The target was a glutamate synthase central-N domain-containing protein from Rhabditida, possibly a single domain of it. Its site was a largely helical surface mixing charged and nonpolar side chains, and the binder was an antibody Fv. All structures and outcomes here were computed, and none was tested by experiment.

Target sequence: MMLSYLQVLKRTTYKGWRTKVIDIVYPTQHDSKGLVPALDRICSEACAAALDGYQVIVLSDRRVCRQLVAISPLLALGAVHQCLLKQQLRMKVAFSMIIYG

Starting design: VH: DVQLQESGPSLVKPSQTLSLTCSVTGDSISRGKWSWIRKFPGNRLEYMGYVYYDGDTNYNPSLKSRISITRDTSKNQYYLDLNSVTTEDTATYYCANGDLDYWGQGTLVTVSA VL: DIVLTQSPATLSVTPGNSVSLSCRASQSVLNNLHWYQQKSHESPRLLIKYAKYLESGIPSRFSGSGSGTDFTLSINSVETEDFGMYFCQQNFRGPVTFGGGTKLEIK

Predicted starting complex, target first:
Amino acid sequence: MMLSYLQVLKRTTYKGWRTKVIDIVYPTQHDSKGLVPALDRICSEACAAALDGYQVIVLSDRRVCRQLVAISPLLALGAVHQCLLKQQLRMKVAFSMIIYG
Amino acid sequence: DVQLQESGPSLVKPSQTLSLTCSVTGDSISRGKWSWIRKFPGNRLEYMGYVYYDGDTNYNPSLKSRISITRDTSKNQYYLDLNSVTTEDTATYYCANGDLDYWGQGTLVTVSA
Amino acid sequence: DIVLTQSPATLSVTPGNSVSLSCRASQSVLNNLHWYQQKSHESPRLLIKYAKYLESGIPSRFSGSGSGTDFTLSINSVETEDFGMYFCQQNFRGPVTFGGGTKLEIK
């Protein structure tokens, strides 16, 4: 699509659903040292979203560019899944992925 | 690299609107989040809110009825409007990116009659 | 709001000695706790993100530790350029909040 499905989801509360978009990118200049803090960031954001009552978490690499490199979507999903399990929050949210290109 | 700079009046009268501009170079405000923070006398920092690249905003609840953060992507600038100021709004105002790793120099705004 | 309490309020140290600064959160922030330095007439400068990750360009004498509610910033062998204010900041839930700061000054 076309108009981003994500933008429609963000602006609707159809059936009370709330969607949290989490960007799975980090600054290119941080190189290998940027990955682990970025995983901590996305896991922290996911846990906060679950506690704040969001029902859908979207992991997005849409912001990838010259200054921002994407985390492997599989790695990001695995990390967030495990973090939510550890915090006993996994059953509160569903995942979706937006992979650019 | 990324640079942010605040501009606007240094003196505002009570009950007026405090309006500030943040000019951004080295990055496009069409991506990410763009924040305002203020530092009161006595070294207390308060996060005021942000505008997201698509125009969505998130404000500190303590300011919700008085604050507006907007942007103009064509000028690569974003703005703070704080309504109905009192002397308690006297502070140094900073603009910063969403990760709070790039800050402007700060601008002191004094609210006095 | 999540309250961050920093202690001590002021810490006097002779250059060359090591110090630790404390930040305590009113509820868990996981590891979403960050440290800033602010010298007189300057903007805050990010030192440590996510409790323990040193920001690029920050000297290795700075380090961070902790998780949940208790966090520590350590400076090994304080140098004269290290004097100033230090703030912790959380971005886990609710509005972003900062601690009240610790002033590091020459003894």

Binder residues carry H: or L: for the heavy or light chain, numbered sequentially along each, and target residues have no prefix. Initially the light chain held the site, covering a helical stretch from V36 to D52.

The first design was L:Y50D + L:E55N. L:Y50 had packed against D40 and R41, while L:E55 had no lasting contact. The variant was predicted to bind far more weakly than the starting design. It could not be placed reliably, but trading a ring for a negative charge beside D40 was a plausible cause.

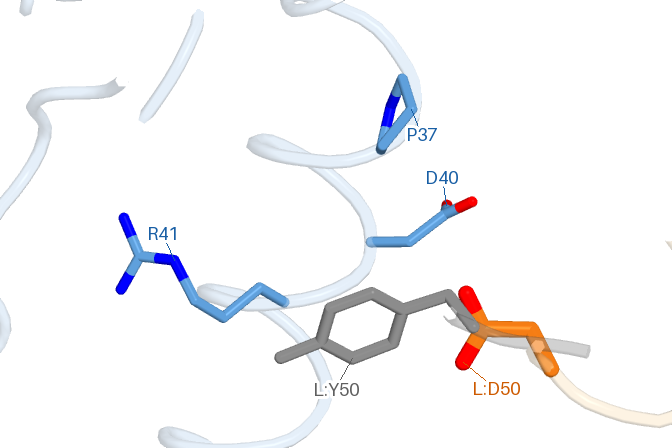
L:Y50D near P37, D40 and R41, with the old side chain gray, the new one orange and target residues blue. Only one of the repeated predictions is pictured each time, with dashes for its possible hydrogen bonds; the text follows the consensus of the predictions, so the two can differ.

L:E55Q + L:F92L altered the same noncontacting glutamate and a phenylalanine resting on C47, A48 and L51. The predicted effect on binding was strongly negative. No dependable pose emerged, although leucine may have covered this nonpolar patch less well.

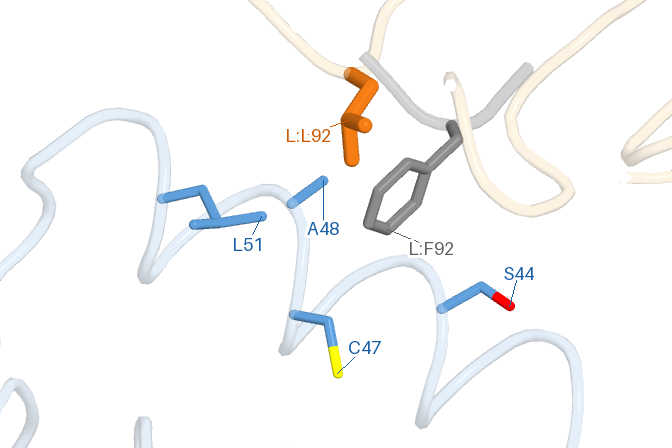
L:F92L near S44, C47, A48 and L51.

H:R31E + L:F92H paired another replacement of that ring with a charge reversal at H:R31, which grazed R63 and Q67. The prediction was greatly reduced binding. In a different pose, H:E31 formed a salt bridge with K10, but L:H92 only brushed L51. The smaller, more polar ring probably suited the patch poorly.

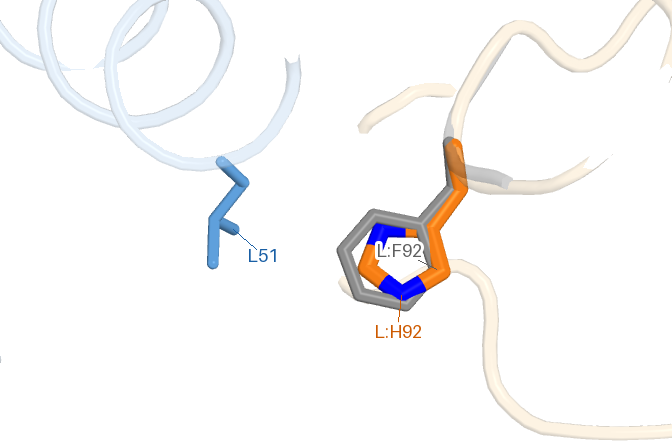
L:F92H near L51, with the models superimposed.

In H:G32Y + L:R93Y, the glycine had only skimmed R63. The arginine had packed on A48 and L51, hydrogen-bonded to the L51 backbone and formed a salt bridge with D52. Much weaker binding was expected. No reliable pose was found, but tyrosine could not have supplied the charge that paired with D52.

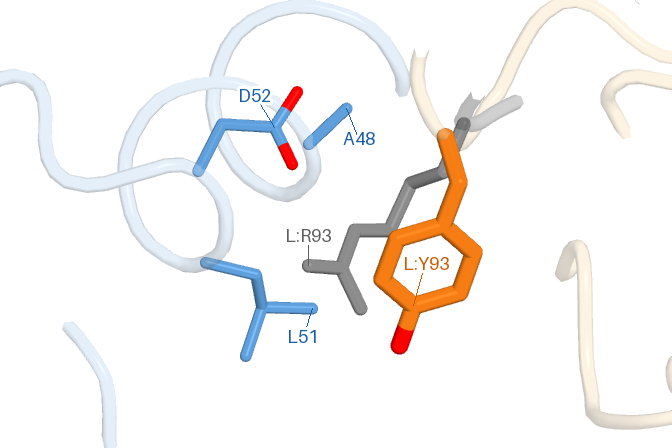
L:R93Y near A48, L51 and D52.

H:D54L + H:T57R changed two CDR-H2 residues, the first lightly touching K10 and the second lacking steady contact. The computed effect on binding was positive, and this became the running best. H:L54 merely grazed R62 and H:R57 engaged nothing consistently. However, H:Y52 gained a hydrogen bond to D23 and H:Y53 packed on R63, suggesting an indirect benefit through the loop's position.

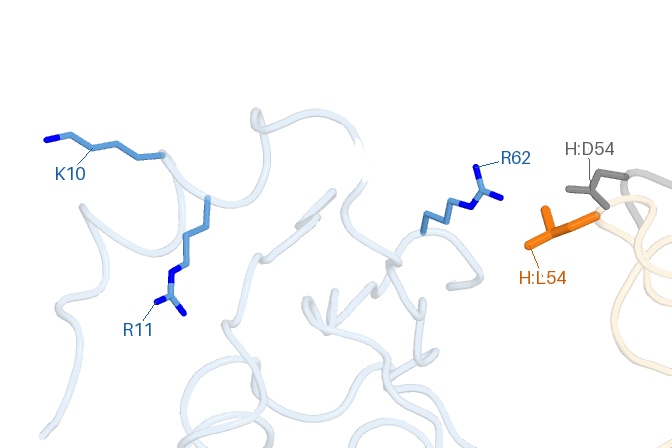
H:D54L near K10, R11 and R62.

L:Y53W + L:F92L revisited L:F92 and enlarged a tyrosine that packed on V36, P37 and D40 and hydrogen-bonded to D40. Binding was predicted to fall sharply. The pose shifted: L:W53 kept the hydrogen bond but lost packing on D40, and L:L92 lost A48. L:R93 also lost A48 and its bond to the L51 backbone, so the CDR-L3 grip had apparently loosened.

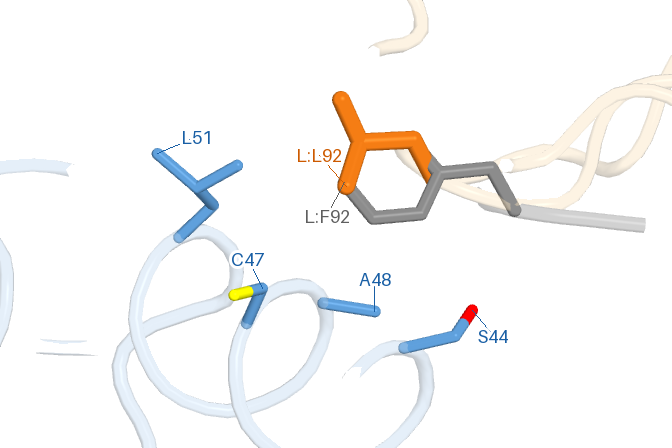
L:F92L near S44, C47, A48 and L51.

Next came H:R31N + L:N32D. H:R31 by now lay against C65, while L:N32 packed on and hydrogen-bonded to S44. Stronger binding was predicted, and both changes joined the running best. L:D32 preserved the S44 contacts, and H:N31 packed on R63 and hydrogen-bonded to its side chain and backbone. A neutral amide probably suited that arginine better than another positive charge, though neither change was tried alone.

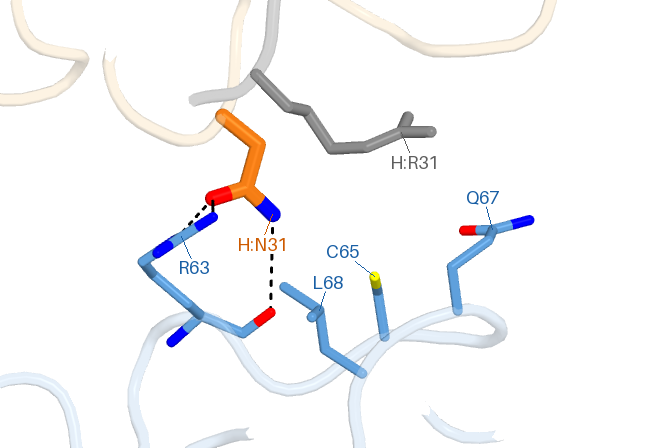
H:R31N near R63, C65, Q67 and L68.

L:K49W + L:Y50N replaced a framework lysine lying on P37 and the tyrosine covering D40 and R41. The modelled effect on binding was strongly negative. L:W49 still packed on P37, but L:N50 only brushed P37 and D40, and L:N31 lost its hydrogen bond to D40. Like aspartate earlier, asparagine seemed too small to replace the ring.

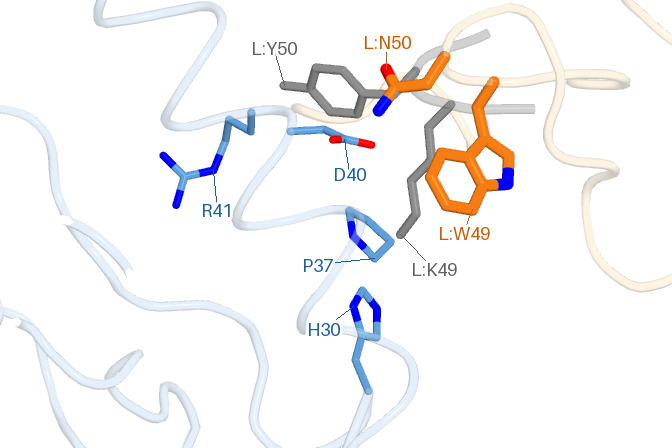
L:K49W + L:Y50N near H30, P37, D40 and R41.

H:N31W + H:Y52K changed the asparagine bonded to R63 and the tyrosine bonded to D23. The prediction was reduced binding. H:W31 kept only packing on R63, H:K52 found no steady partner, and a bond from H:Y53 to D23 disappeared. Lost hydrogen bonds were a likely cause, perhaps compounded by placing lysine near K10.

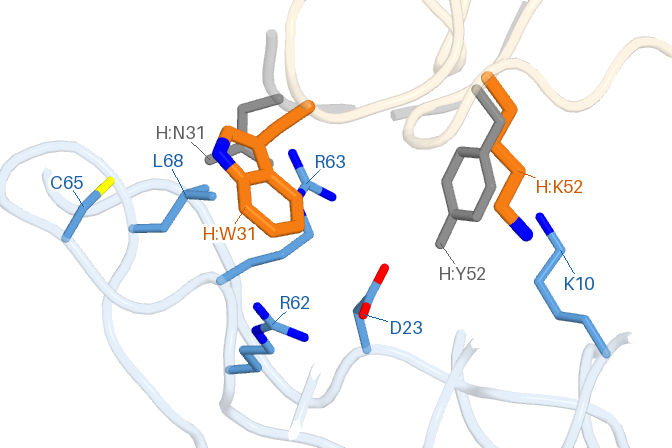
H:N31W + H:Y52K near K10, D23, R62 and R63.

H:G55E + L:R93N involved a glycine grazing Q7 and the arginine spanning A48, L51 and D52. This variant was expected to bind far more weakly than the running best. The pose shifted, leaving H:E55 faintly touching K20 and V21, and L:N93 scarcely reaching the arginine's partners. Asparagine lacked both length and charge, which probably mattered.

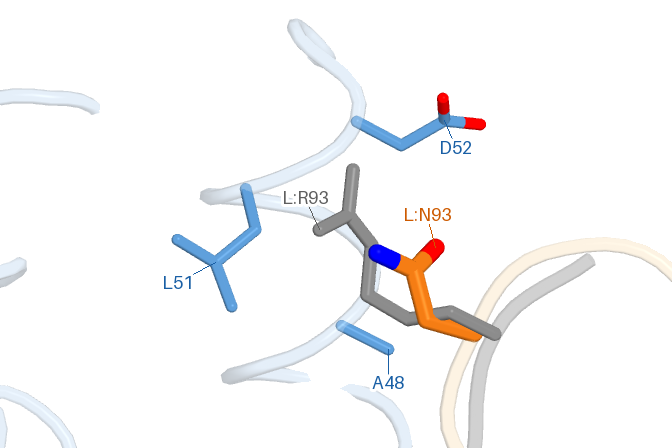
L:R93N near A48, L51 and D52.

H:Y52L + L:R93P replaced the hydrogen-bond partner of D23 and the salt-bridge partner of D52. The predicted effect on binding was severely negative. The model gave no trustworthy pose, but neither new side chain could hydrogen-bond, and proline might also have distorted CDR-L3.

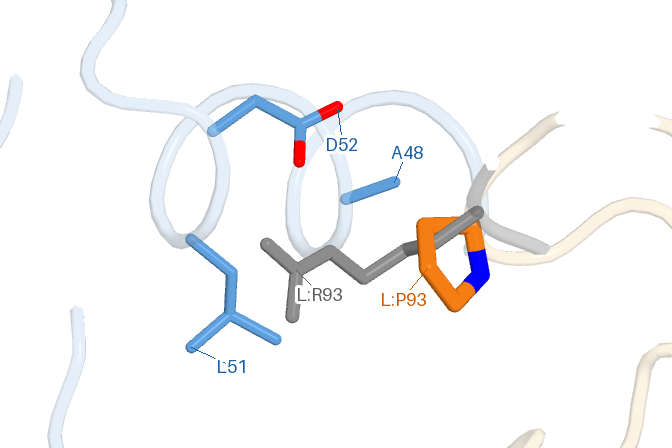
L:R93P near A48, L51 and D52, with the models superimposed.

H:Y52D + H:L54D again changed the tyrosine bonded to D23, and restored the original aspartate where leucine now packed on L6 and made a backbone hydrogen bond to Q7. Enhanced binding was predicted, and this became the running best. H:D52 formed a salt bridge with K10. H:D54 bridged to K10 and R62, packed on and hydrogen-bonded to Q7, and bonded through its backbone to R11. H:D56 gained a salt bridge with R11, and H:Y53 a hydrogen bond to R62. The acidic loop evidently complemented this basic patch. Since H:D54 had done little at the start, its value seemed to depend on its neighbours.

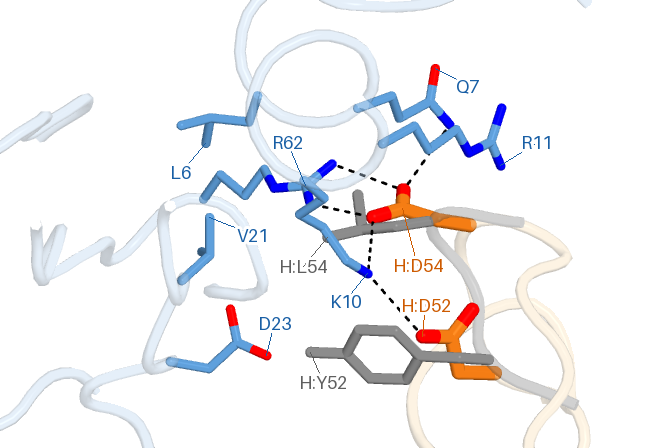
H:Y52D + H:L54D near Q7, K10, R11, D23 and R62.

H:N31L + L:R93K altered the asparagine holding R63 and the arginine holding L51 and D52. Much weaker binding was expected. H:L31 kept a backbone hydrogen bond to R63 and packed on C65, while L:K93 made no steady contact and H:Y53 lost its bond to R62. Positive charge alone apparently could not replace arginine's reach and hydrogen bonding.

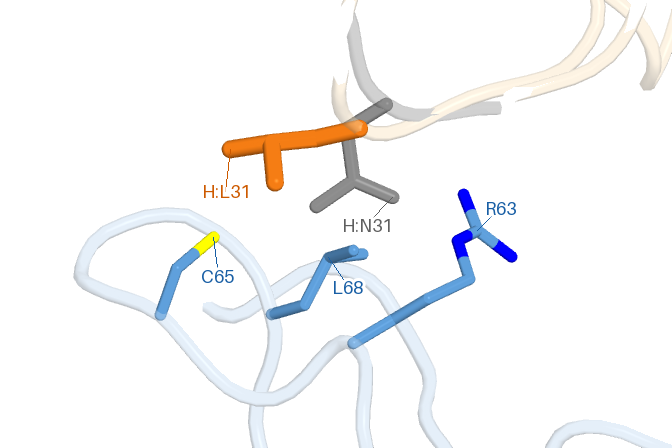
H:N31L near R63, C65 and L68.

H:Y53H + L:F92N changed two rings. H:Y53 had packed on D23, R62 and R63 and hydrogen-bonded to the first two, while L:F92 covered C47, A48 and L51. The computed effect on binding was strongly negative. With no credible pose, the loss could not be apportioned, though both replacements offered less packing surface.

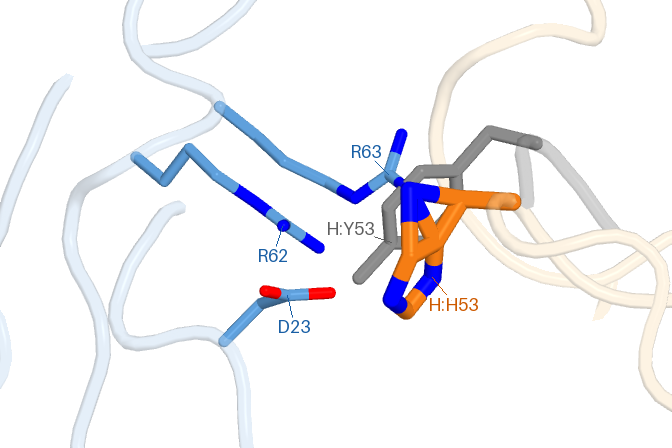
H:Y53H near D23, R62 and R63.

In H:G55A + L:N31T, the glycine had no steady contact and the asparagine hydrogen-bonded to D40. Predicted binding was essentially unchanged, and the running best was retained. H:A55 grazed R11, and L:T31 only brushed D40. That hydrogen bond therefore seemed dispensable, perhaps because two light-chain tyrosines also engaged D40.

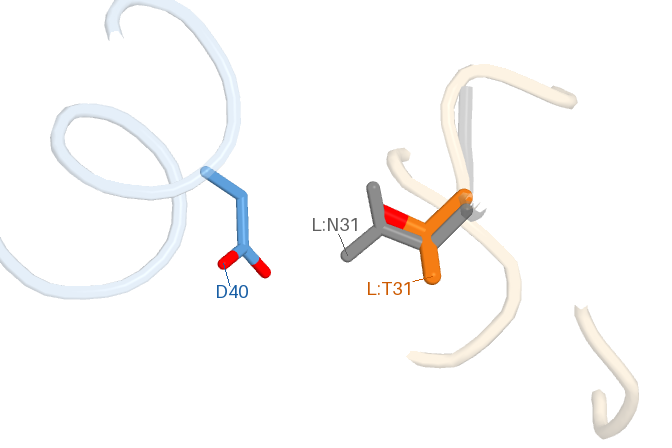
L:N31T near D40.

H:N31E + L:R93L returned to the asparagine on R63 and the arginine on A48, L51 and D52. Weaker binding than the running best was predicted. H:E31 formed a salt bridge with R63, but H:Y53 lost hold of R62. L:L93 kept the packing on A48 and L51 without the polar bonds. That packing may explain why the loss was smaller than in other designs replacing this arginine.

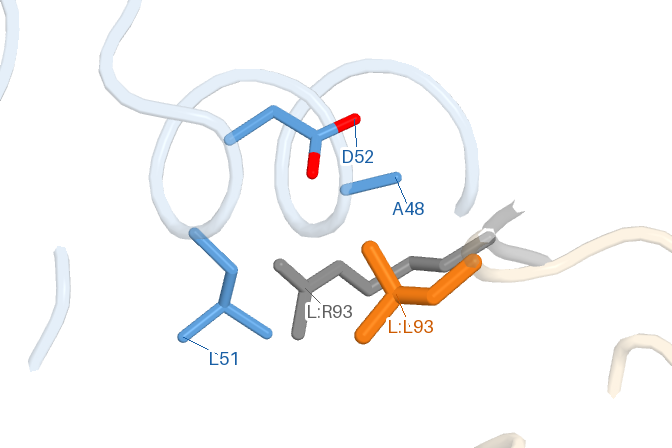
L:R93L near A48, L51 and D52.

The best design overall carried H:R31N + H:Y52D + H:T57R + L:N32D, with H:D54 back to its original identity. It was predicted to bind far more strongly than the start, with a confidently modelled interface.

Final design: VH: DVQLQESGPSLVKPSQTLSLTCSVTGDSISNGKWSWIRKFPGNRLEYMGYVDYDGDRNYNPSLKSRISITRDTSKNQYYLDLNSVTTEDTATYYCANGDLDYWGQGTLVTVSA VL: DIVLTQSPATLSVTPGNSVSLSCRASQSVLNDLHWYQQKSHESPRLLIKYAKYLESGIPSRFSGSGSGTDFTLSINSVETEDFGMYFCQQNFRGPVTFGGGTKLEIK

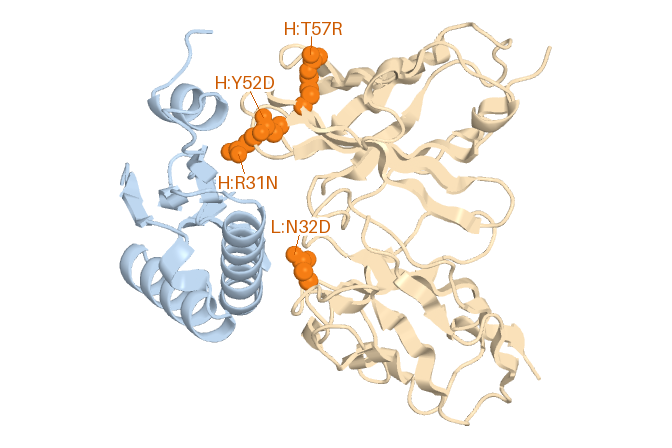
The final complex, with the target pale blue, the binder pale orange and side chains differing from the start as orange spheres.

The predictions favored a binder that held two distinct surfaces. On the helical stretch, they favored aromatic rings at L:Y50 over D40 and R41, L:Y53 over V36 and P37, and L:F92 over C47, A48 and L51. L:R93 supplied packing, a backbone bond to L51 and a salt bridge to D52, while L:D32 hydrogen-bonded to S44. On the basic patch of K10, R11 and R62, they favored aspartates at H:D52, H:D54 and H:D56, with H:Y53 spanning D23, R62 and R63 and the small amide of H:N31 bonding to R63.

They disfavored shrinking the rings at L:Y50, L:F92 or H:Y53, replacing L:R93 even with lysine, and putting large or nonpolar residues at H:N31. Small substitutions at H:G55 and L:N31 appeared tolerable. Because changes came in pairs, these preferences were inferences, best supported at L:F92 and L:R93, where every design with a replacement was predicted to bind more weakly.